# Substitutions in an antibody Fv against a Klebsiella response regulator

The target is a response regulator from Klebsiella quasipneumoniae, possibly a single domain of it: MIISDMKRPGNDRAGYTLLDELRRKGKDIPYIIYASSNAAQHKEQAKQHGALDATNNPPELFRLVMGALKK

The starting Fv, with its heavy chain (HC) and light chain (LC) each numbered sequentially: VH: QVQLQESGPGLVKPSETLSLTCTVSGGSVNSGIYEWGWIRQPPGKGLEWIGSITAAEDTLYNPSLKSRVTISVDTSKNQFSLKMNSMTAADTAVYYCARVAMLLFRGTGLILSFVFDYWGQGTLVTVSS VL: QSALTQPPSVSGAPGQRVAISCTGSSANIGPDNYVHWYQQLPRTAPKLLIYGNSKRPSGVPDRFSGSQSGTSASLVITGLQPEDEADYFCQSFILSLVALVFGTGTKVTVL

Folding the sequences together gives this model.
Amino acid sequence: MIISDMKRPGNDRAGYTLLDELRRKGKDIPYIIYASSNAAQHKEQAKQHGALDATNNPPELFRLVMGALKK
Amino acid sequence: QVQLQESGPGLVKPSETLSLTCTVSGGSVNSGIYEWGWIRQPPGKGLEWIGSITAAEDTLYNPSLKSRVTISVDTSKNQFSLKMNSMTAADTAVYYCARVAMLLFRGTGLILSFVFDYWGQGTLVTVSS
Amino acid sequence: QSALTQPPSVSGAPGQRVAISCTGSSANIGPDNYVHWYQQLPRTAPKLLIYGNSKRPSGVPDRFSGSQSGTSASLVITGLQPEDEADYFCQSFILSLVALVFGTGTKVTVL
């Protein structure tokens, strides 16, 4: 499981470099984006790249983490 | 301020099932950011994490104990519980309940960890004929 | 299961410095693992003392400090006090095992 903090709000291009490389190599490691935006468009973009979700909400991150650890 | 208190029998016969309950006060078991955990300590020995549960019923178990442990939560009573099957003398220990906090640290990315930030007083469970 | 190894005991006179090591492998202590420390006074429950290698919760005196280097972590007590006589445990989270793991424990004796 990987949690990326995306240090660049509103610019997700840099944050997708590792994720896109992992998916291109056939690695299906659970990947969660913890970013400054919770907008539906950003969440949908993250899922299109193969992330579980993108969130800035601590309870949502906690649920995603616990779900990924539970397997 | 969150407080945790263990309750249950102090004596269990070999091969029987241990059943313990932790009552949480000063806070809610129905949390979106905390787990609720069980840890044990044989007399004069170290600490062993048994398992943890969220209010959403997501469970994590120590792999070495998983086959005989069940942890449950009752949000209406503000409690969580431990059942451990097939008890032996080696299971004699002080049993603690604790609140578990998820932490994120900066490293080569965001690094996940967990800590036990509030503990119950512990209850001694003796396994004896 | 992967254990974190600690010396069974360390001792020091009041006012002195003691150090407690917590030694693991790259799987449980390293750049991707953070170490936490608990103090257990005699006949009491453990209490969180240090988290995230070096951070002190509110109410923990600054004579307690922690660090991590390589596959080891260290808890240092300066200005040792009689009330510091306790058992000390390190703990980490091992993502590959999905497990919370404690160290073997160290008894600190104040001479």
């Amino acid at each position: 499981m990987i949690i990326s903090d995306m240090k660049r709000p509103g610019n997700d291009r840099a944050g997708y470099t590792l994720l896109d490389e992992l998916r291109r190599k056939g690695k299906d490691i659970p990947y969660i984006i913890y970013a400054s935006s919770n907008a539906a468009q950003h969440k949908e973009q993250a899922k299109q790249h193969g992330a579980l979700d993108a969130t800035n909400n601590p309870p949502e991150l906690f649920r995603l983490v616990m779900g990924a650890l539970k397997k | 301020q969150v407080q945790l208190q263990e309750s249950g029998p102090g004596l269990v016969k070999p091969s029987e099932t241990l059943s313990l309950t932790c009552t949480v006060s000063g806070g809610s078991v129905n949390s979106g950011i905390y787990e609720w955990g069980w840890i044990r300590q044989p007399p004069g020995k170290g600490l062993e994490w048994i398992g943890s549960i969220t209010a959403a019923e997501d469970t994590l178990y120590n792999p070495s104990l998983k086959s005989r442990v069940t942890i449950s939560v009752d949000t209406s009573k503000n409690q969580f519980s431990l059942k451990m099957n097939s008890m032996t003398a080696a299971d004699t220990a002080v049993y603690y309940c604790a609140r578990v906090a998820m932490l994120l640290f900066r490293g080569t990315g965001l690094i996940l960890s967990f800590v036990f930030d509030y503990w119950g007083q512990g209850t001694l469970v003796t396994v004896s004929s | 299961q992967s254990a974190l190894t600690q010396p069974p005991s360390v001792s020091g006179a009041p006012g002195q410095r003691v150090a407690i090591s917590c030694t693991g492998s790259s799987a449980n202590i390293g750049p991707d693992n953070y170490v936490h420390w608990y103090q257990q006074l005699p006949r009491t429950a453990p209490k969180l003392l240090i988290y995230g290698n070096s951070k002190r919760p509110s109410g923990v005196p600054d004579r307690f400090s922690g660090s991590q280097s390589g596959t080891s972590a260290s808890l240092v007590i300066t200005g040792l006090q009689p009330e510091d006589e306790a058992d000390y445990f390190c703990q980490s989270f091992i993502l590959s095992l999905v497990a919370l793991v404690f160290g073997t424990g160290t008894k600190v004796t104040v001479l």

Every structure and outcome here comes from computational prediction, and none has been measured in an experiment.

## 1. With the starting Fv as the reference, what do HC I33M and HC R106G do?

The pair is predicted to impair binding, so the reference, the best design so far, stays as it is. HC I33 in CDR-H1 rests against target P59, and the longer methionine also reaches target P58 and F62. Meanwhile, HC M102 loses target L61. Neither arginine nor glycine at HC 106 touches the target consistently. Glycine may loosen CDR-H3, but the two effects cannot be separated.

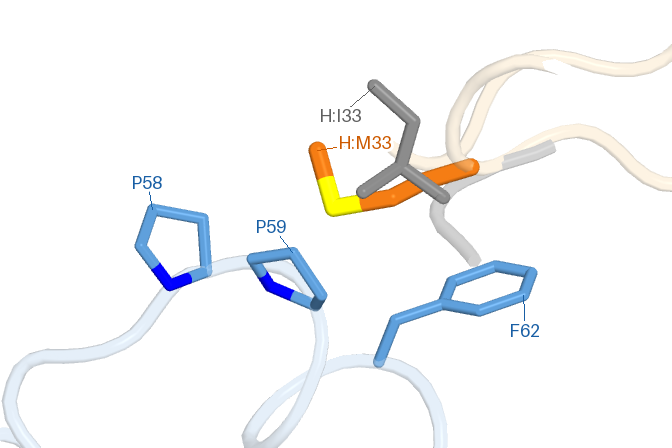
HC I33M beside target P58, P59 and F62, with the old side chain gray, the new one orange and target residues blue. In every panel, a dashed line is a polar contact in that particular model; only those that persist from model to model count as bonds in the text.

## 2. How does the Fv fare with HC T54I and HC L110Q?

The modelled interaction gets much weaker, and both substitutions are dropped. In the reference, HC T54 in CDR-H2 meets target F62 and M66, while HC L110 in CDR-H3 lies against target I3, D5 and Y34. The variant cannot be placed reliably on the target. Isoleucine may crowd the helix, or the polar glutamine may replace leucine's hydrophobic packing poorly.

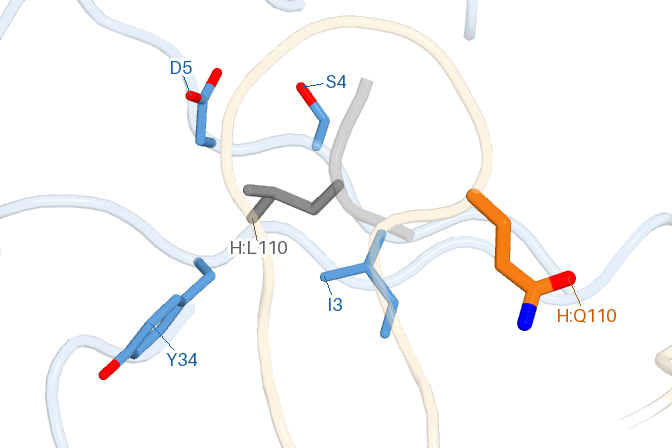
HC L110Q, overlaid on the reference pose, with target I3, S4, D5 and Y34.

## 3. What follows from HC G32D, HC I33E and LC L95Q?

Predicted binding falls sharply, leaving the reference in place. HC G32 only grazes target P59 and F62, HC I33 sits on that proline, and LC L95 in CDR-L3 brushes target M1 and L69. All three become charged or polar beside nonpolar surface, where shedding water could be costly. Without a dependable structure for the variant, this remains an inference.

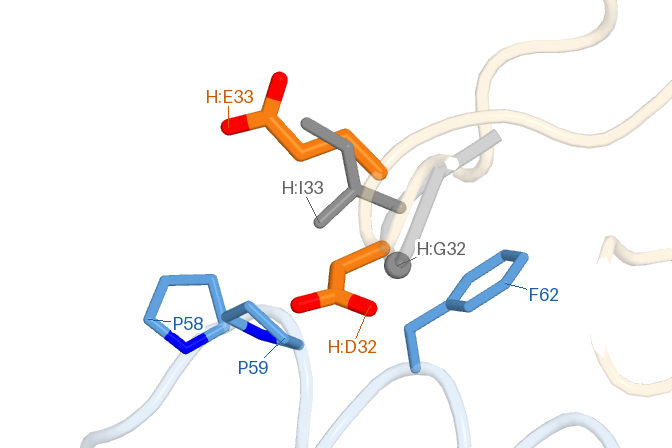
HC G32D and HC I33E, laid onto the reference pose, near target P58, P59 and F62.

## 4. What happens with HC T54P and HC L112H?

These substitutions are predicted to impair binding severely and are discarded. HC T54 normally touches target F62 and M66, and HC L112 in CDR-H3 nestles against target V65 and L69. No trustworthy arrangement emerges afterward. Proline might distort the CDR-H2 backbone, and histidine's polar ring might suit the aliphatic patch less well than leucine.

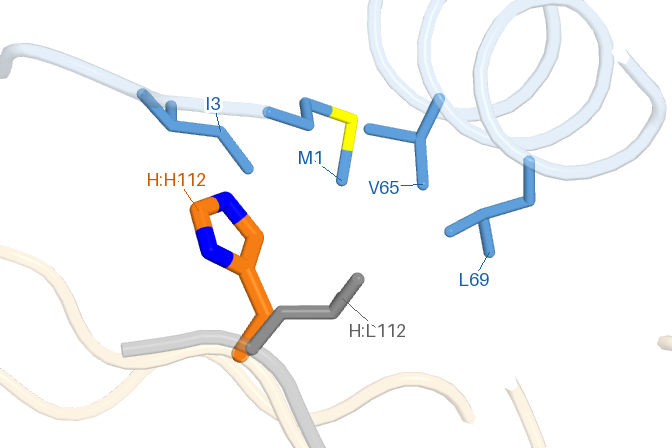
HC L112H, superposed on the reference pose, with target M1, I3, V65 and L69.

## 5. How do HC G32W, HC I33S and HC R106E affect the interaction?

It becomes far weaker in the model, so none is kept. Tryptophan adds bulk where HC G32 skims target P59 and F62, and serine removes much of the surface that HC I33 offers to that proline. HC R106E reverses a charge with no consistent target partner in the reference. Any of these could matter, and the variant's placement is too uncertain to say which.

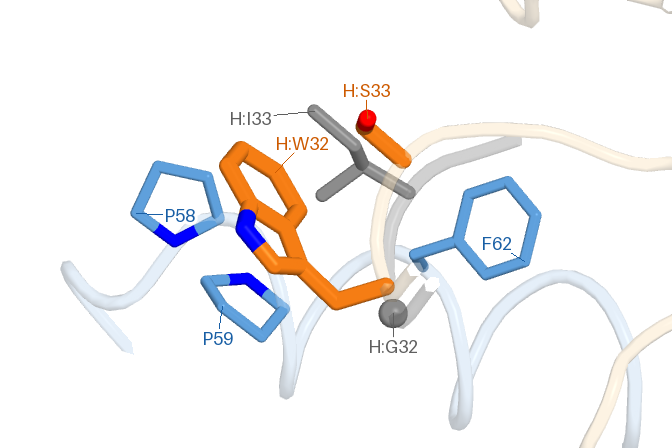
HC G32W and HC I33S next to target P58, P59 and F62.

## 6. What is the effect of HC L104V with LC F93V?

A large loss of binding is predicted, and the reference stands. HC L104 in CDR-H3 leans on target Y34, and LC F93 in CDR-L3 leans on target L69. Valine is also hydrophobic, but it is shorter and branches next to the backbone. It may fail to reach these partners or may reshape the loops, though there is no reliable complex to confirm either idea.

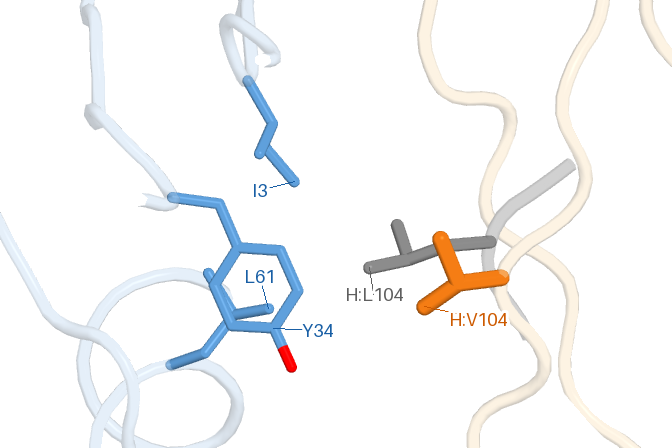
HC L104V among target I3, Y34 and L61.

## 7. Where do HC L110V and HC L112A lead?

They lead to a much weaker modelled interaction and are set aside. HC L110 covers target I3, D5 and Y34, while HC L112 covers target V65 and L69. The variant has no well-defined binding position. Shortening both leucines plausibly leaves gaps beneath CDR-H3, but this step does not show how much each contributes.

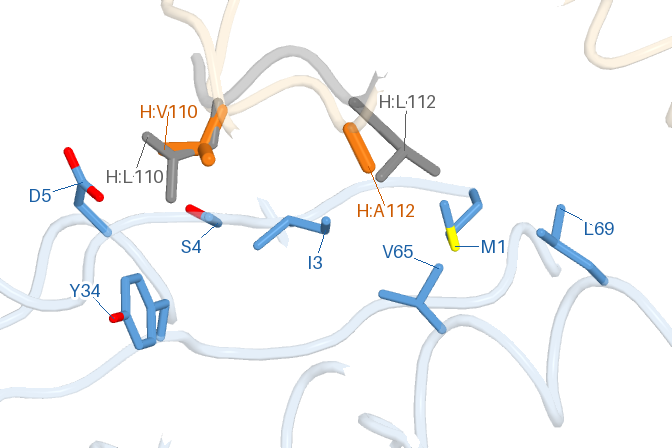
HC L110V and HC L112A with target M1, I3, S4, D5, Y34, V65 and L69.

## 8. What comes of HC I33T, HC A55G and LC I94V?

Predicted binding is about the same, and the starting Fv remains the reference. Threonine at HC 33 keeps the contact with target P59, perhaps because it shares isoleucine's branched shape. HC 55 and LC 94 have no lasting target contact before or after, which fits the lack of change.

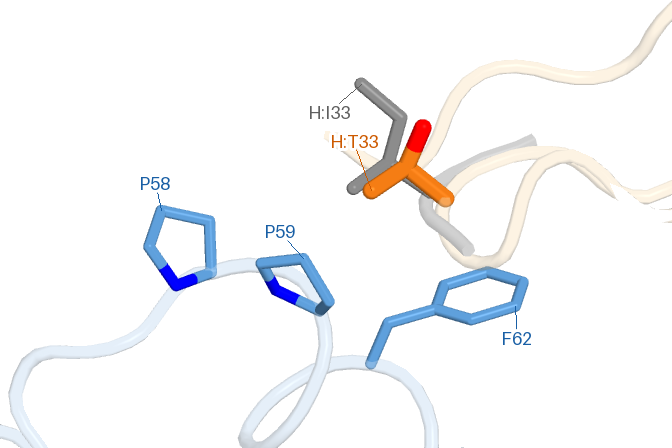
HC I33T alongside target P58, P59 and F62.

## 9. How does the design respond to HC E35D and HC T59Y?

The modelled interaction weakens greatly, so the pair is dropped. HC E35 in CDR-H1 lies against target F62 and M66, whereas HC T59 in CDR-H2 hardly reaches target K70. Aspartate keeps the charge on a shorter side chain, and tyrosine introduces a large ring. With no credible pose for the variant, the contacts do not reveal which change is responsible.

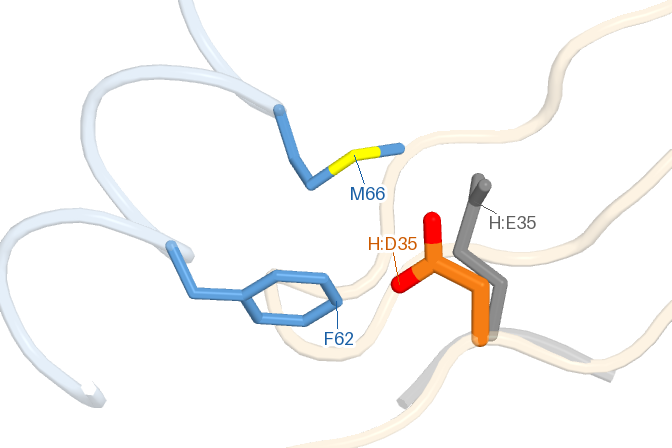
HC E35D, placed on the reference pose, beside target F62 and M66.

## 10. What do HC G32F, HC L60I and HC L104N do together?

Together they are predicted to impair binding heavily, and the reference holds. HC G32 lies at the fringe of target P59 and F62, HC L60 in CDR-H2 contacts target M66 and L69, and HC L104 meets target Y34. The variant's own contacts are uncertain. Added bulk, shifted branching and lost hydrophobic surface, respectively, are all possible causes.

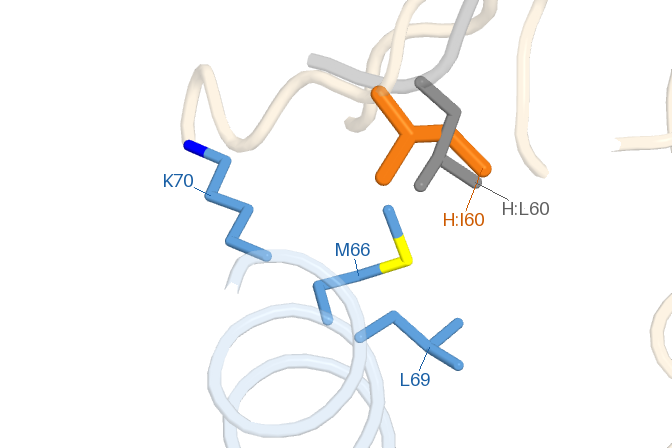
HC L60I near target M66, L69 and K70.

## 11. What results from HC G32E and HC Y34H?

This pair is predicted to improve binding, and both substitutions enter the new reference. Glutamate at HC 32 settles against target P59, which glycine only grazes. Its methylene groups may cover the proline ring while the charge stays in water. Histidine at HC 34, like tyrosine, scarcely touches target F62, and HC L110 loses target D5. The added packing is a plausible explanation, although neither substitution is tested alone.

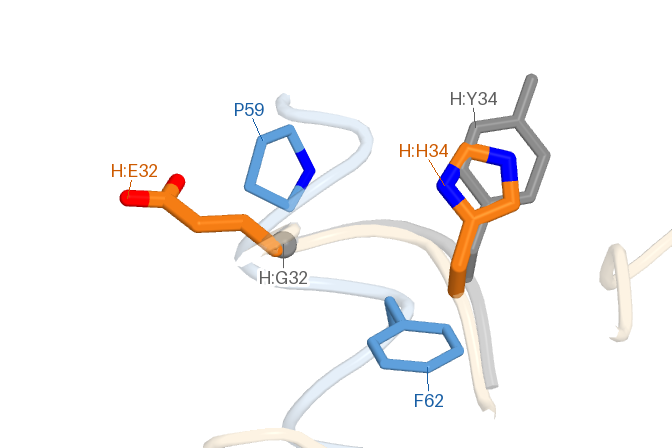
HC G32E and HC Y34H with target P59 and F62.

## 12. How do HC E35D, HC G109V and HC L110Y play out?

The modelled interaction gets stronger, and all three are carried into the reference. Valine at HC 109 contacts target I2 and S4, where glycine has no steady partner. Tyrosine at HC 110 keeps target I3 and Y34, adds target S4 and D5, and forms a backbone-to-backbone hydrogen bond with target I3. Nearby, HC L104 gains target L61 and the HC T108 backbone bonds to target R8, although LC F93 loses target L69.

CDR-H3 seems to fit more closely along the target strand, perhaps because valine and tyrosine suit an extended backbone, but the credit belongs to the set. HC D35 keeps target F62 and M66, which casts suspicion on HC T59Y in step 9, albeit in a different background.

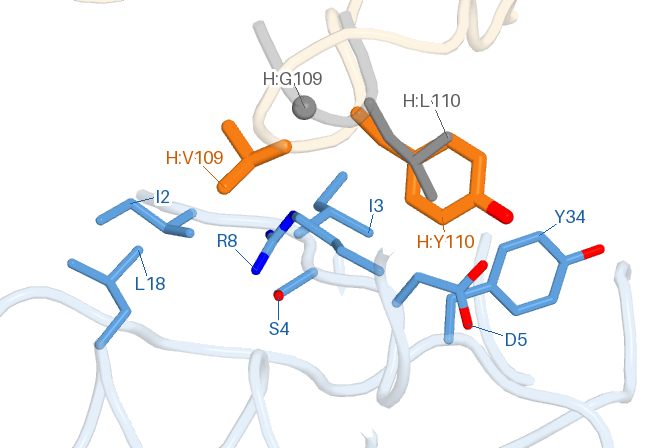
HC L110Y and HC G109V with target I2, I3, S4, D5, R8, L18 and Y34.

## 13. What happens when HC I33T is combined with HC Y110L?

Binding is predicted to suffer greatly, and neither is retained. Leucine at HC 110 preserves tyrosine's partners, including the backbone bond to target I3, but the Fv shifts. HC T33 leaves target P59, HC D35 loses target F62 and M66, and HC T54 loses target M66. New links from HC D58 to target F62 and R63, and from the HC T59 backbone to target K70, apparently do not compensate. Since HC I33T is tolerated in step 8, its effect may depend on the surrounding residues.

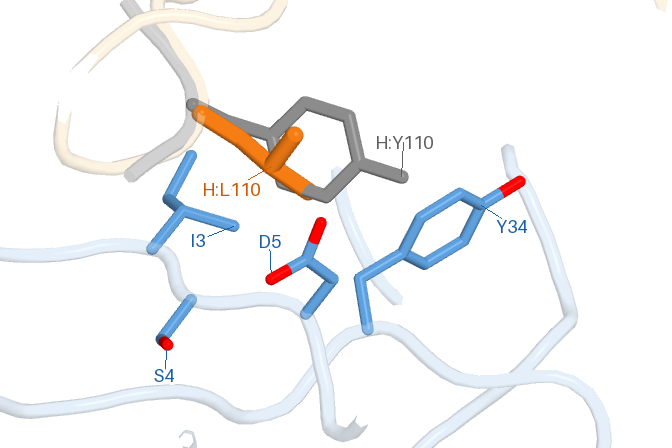
HC Y110L against target I3, S4, D5 and Y34.

## 14. What is the outcome of HC T108P, HC F114Y and LC V98Y?

The model gives a far weaker interaction, so the reference is unchanged. There, the HC T108 backbone bonds to target R8, HC F114 contacts target M66 and L69, and LC V98 also meets target L69. The variant finds no dependable position. Proline could bend CDR-H3, while the tyrosines could force extra bulk and hydroxyl groups into a hydrophobic patch.

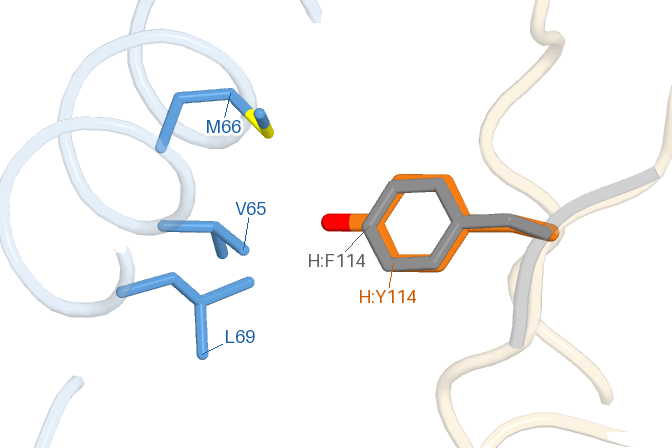
HC F114Y, overlaid on the reference pose, with target V65, M66 and L69.

## 15. How does HC I33T fare alongside LC L95Y?

The combination is predicted to impair binding and is not adopted. LC L95 touches target M1 in the reference. Tyrosine keeps that contact, hydrogen-bonds to the same residue's backbone and reaches target L69, which LC F93 also regains. HC T33 stays on target P59, while HC L104 loses target L61. These mostly favorable-looking contacts do not readily explain the result.

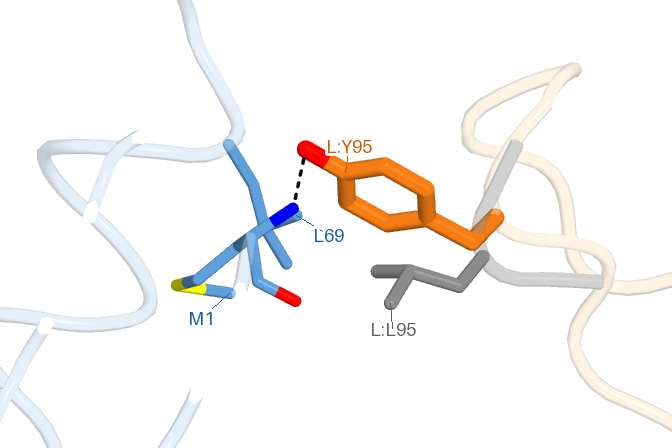
LC L95Y beside target M1 and L69.

## 16. What do HC D35Q, HC V109F and LC L95H bring?

They leave the modelled interaction essentially level, and the reference is kept. Glutamine at HC 35 still meets target F62 and M66, suggesting that a negative charge is unnecessary there. Phenylalanine at HC 109 retains target I2 and S4 and extends to target L18. Histidine at LC 95 lets go of target M1, while LC F93 regains target L69. The gains and losses may cancel, or each may be small.

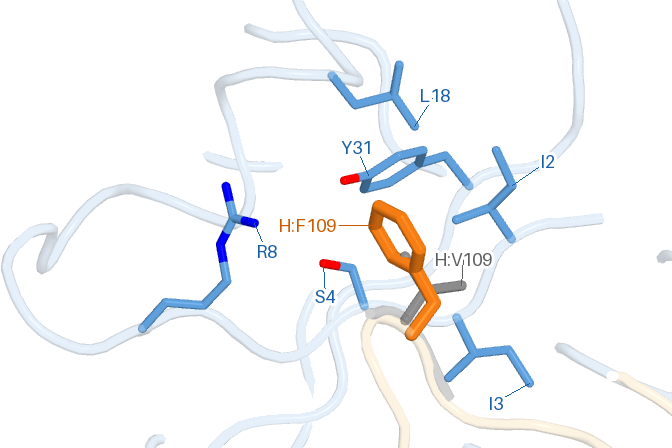
HC V109F among target I2, I3, S4, R8, L18 and Y31.

## 17. What effect do HC H34I and HC D58I have?

Little change in binding is predicted, so neither is carried forward. HC 34 remains marginal to target F62. Isoleucine at HC 58 in CDR-H2 still lies against target M66 and K70 but cannot form aspartate's salt bridge with the lysine. HC T59 now hydrogen-bonds to that lysine, possibly making up the difference. Elsewhere, LC F93 picks up target L69 and HC L104 loses target L61.

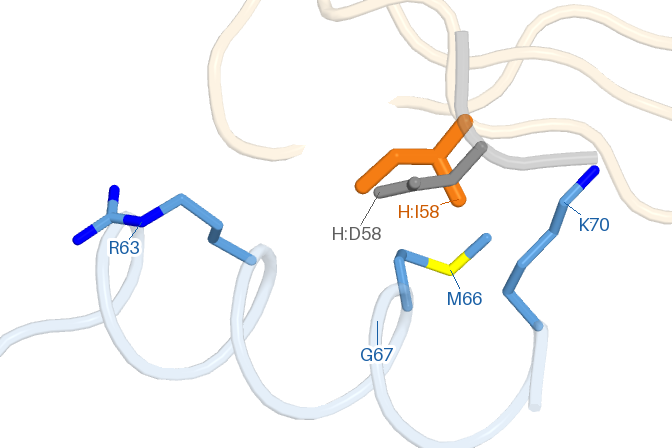
HC D58I with target R63, M66, G67 and K70.

## 18. What follows from HC I33T, HC T108S and HC Y110L?

The modelled interaction becomes much weaker, and the reference stays. HC S108 and HC L110 keep the backbone bonds to target R8 and I3, yet the Fv moves. As in step 13, HC T33 leaves target P59, HC D35 loses target F62 and M66, and HC T54 loses target M66. HC D58 gains target F62 and a salt bridge to target R63, and HC M102 reaches target P58. The repeated pattern suggests that the shared pair, HC I33T and HC Y110L, unseats the Fv from the helix.

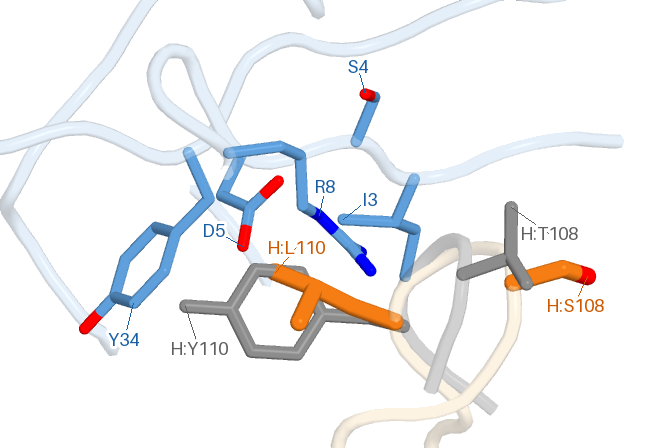
HC Y110L and HC T108S near target I3, S4, D5, R8 and Y34.

## What does this target want from a binder?

The best design overall comes from step 12 and carries HC G32E, Y34H, E35D, G109V and L110Y: VH: QVQLQESGPGLVKPSETLSLTCTVSGGSVNSEIHDWGWIRQPPGKGLEWIGSITAAEDTLYNPSLKSRVTISVDTSKNQFSLKMNSMTAADTAVYYCARVAMLLFRGTVYILSFVFDYWGQGTLVTVSS VL: QSALTQPPSVSGAPGQRVAISCTGSSANIGPDNYVHWYQQLPRTAPKLLIYGNSKRPSGVPDRFSGSQSGTSASLVITGLQPEDEADYFCQSFILSLVALVFGTGTKVTVL

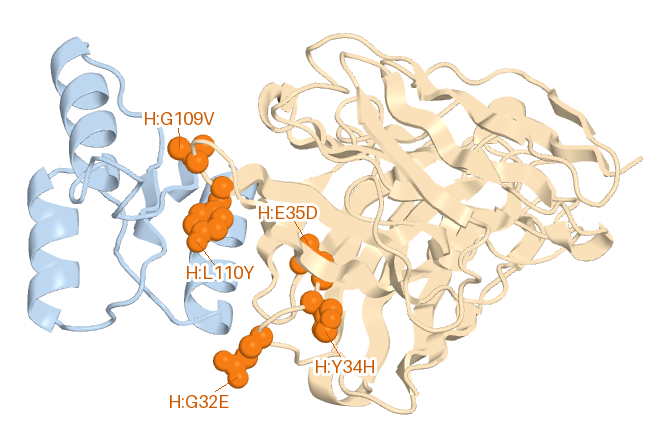
The whole final complex, with the target pale blue, the binder pale orange and side chains that differ from the start as orange spheres.

This design is predicted to bind far better than the starting Fv, with a confidently modelled interface.

Along the target helix, the predictions favor hydrophobic cover for L61, F62, V65, M66 and L69, supplied by HC L60, M102, L104, L112 and F114 and by LC V98. The small HC T54 shares this face with HC 35, where glutamate, aspartate and glutamine all make contact. HC E32 and I33 rest on target P59. HC D58 pairs with target K70, though that salt bridge appears replaceable.

Along the target strand from I2 to S4, they favor a hydrophobic side chain at HC 109 and tyrosine at HC 110, with a backbone bond to target I3. Around these, the HC T108 backbone bonds to target R8, HC R106 forms a salt bridge with target D5, and LC L95 touches target M1.

The predictions disfavor combinations that shorten the CDR-H3 leucines or make them polar, introduce proline into contacting loops, add tyrosines around target L69, or pair HC I33T with HC Y110L. Because every step changes several residues, these preferences are firmer for the combinations than for any single substitution.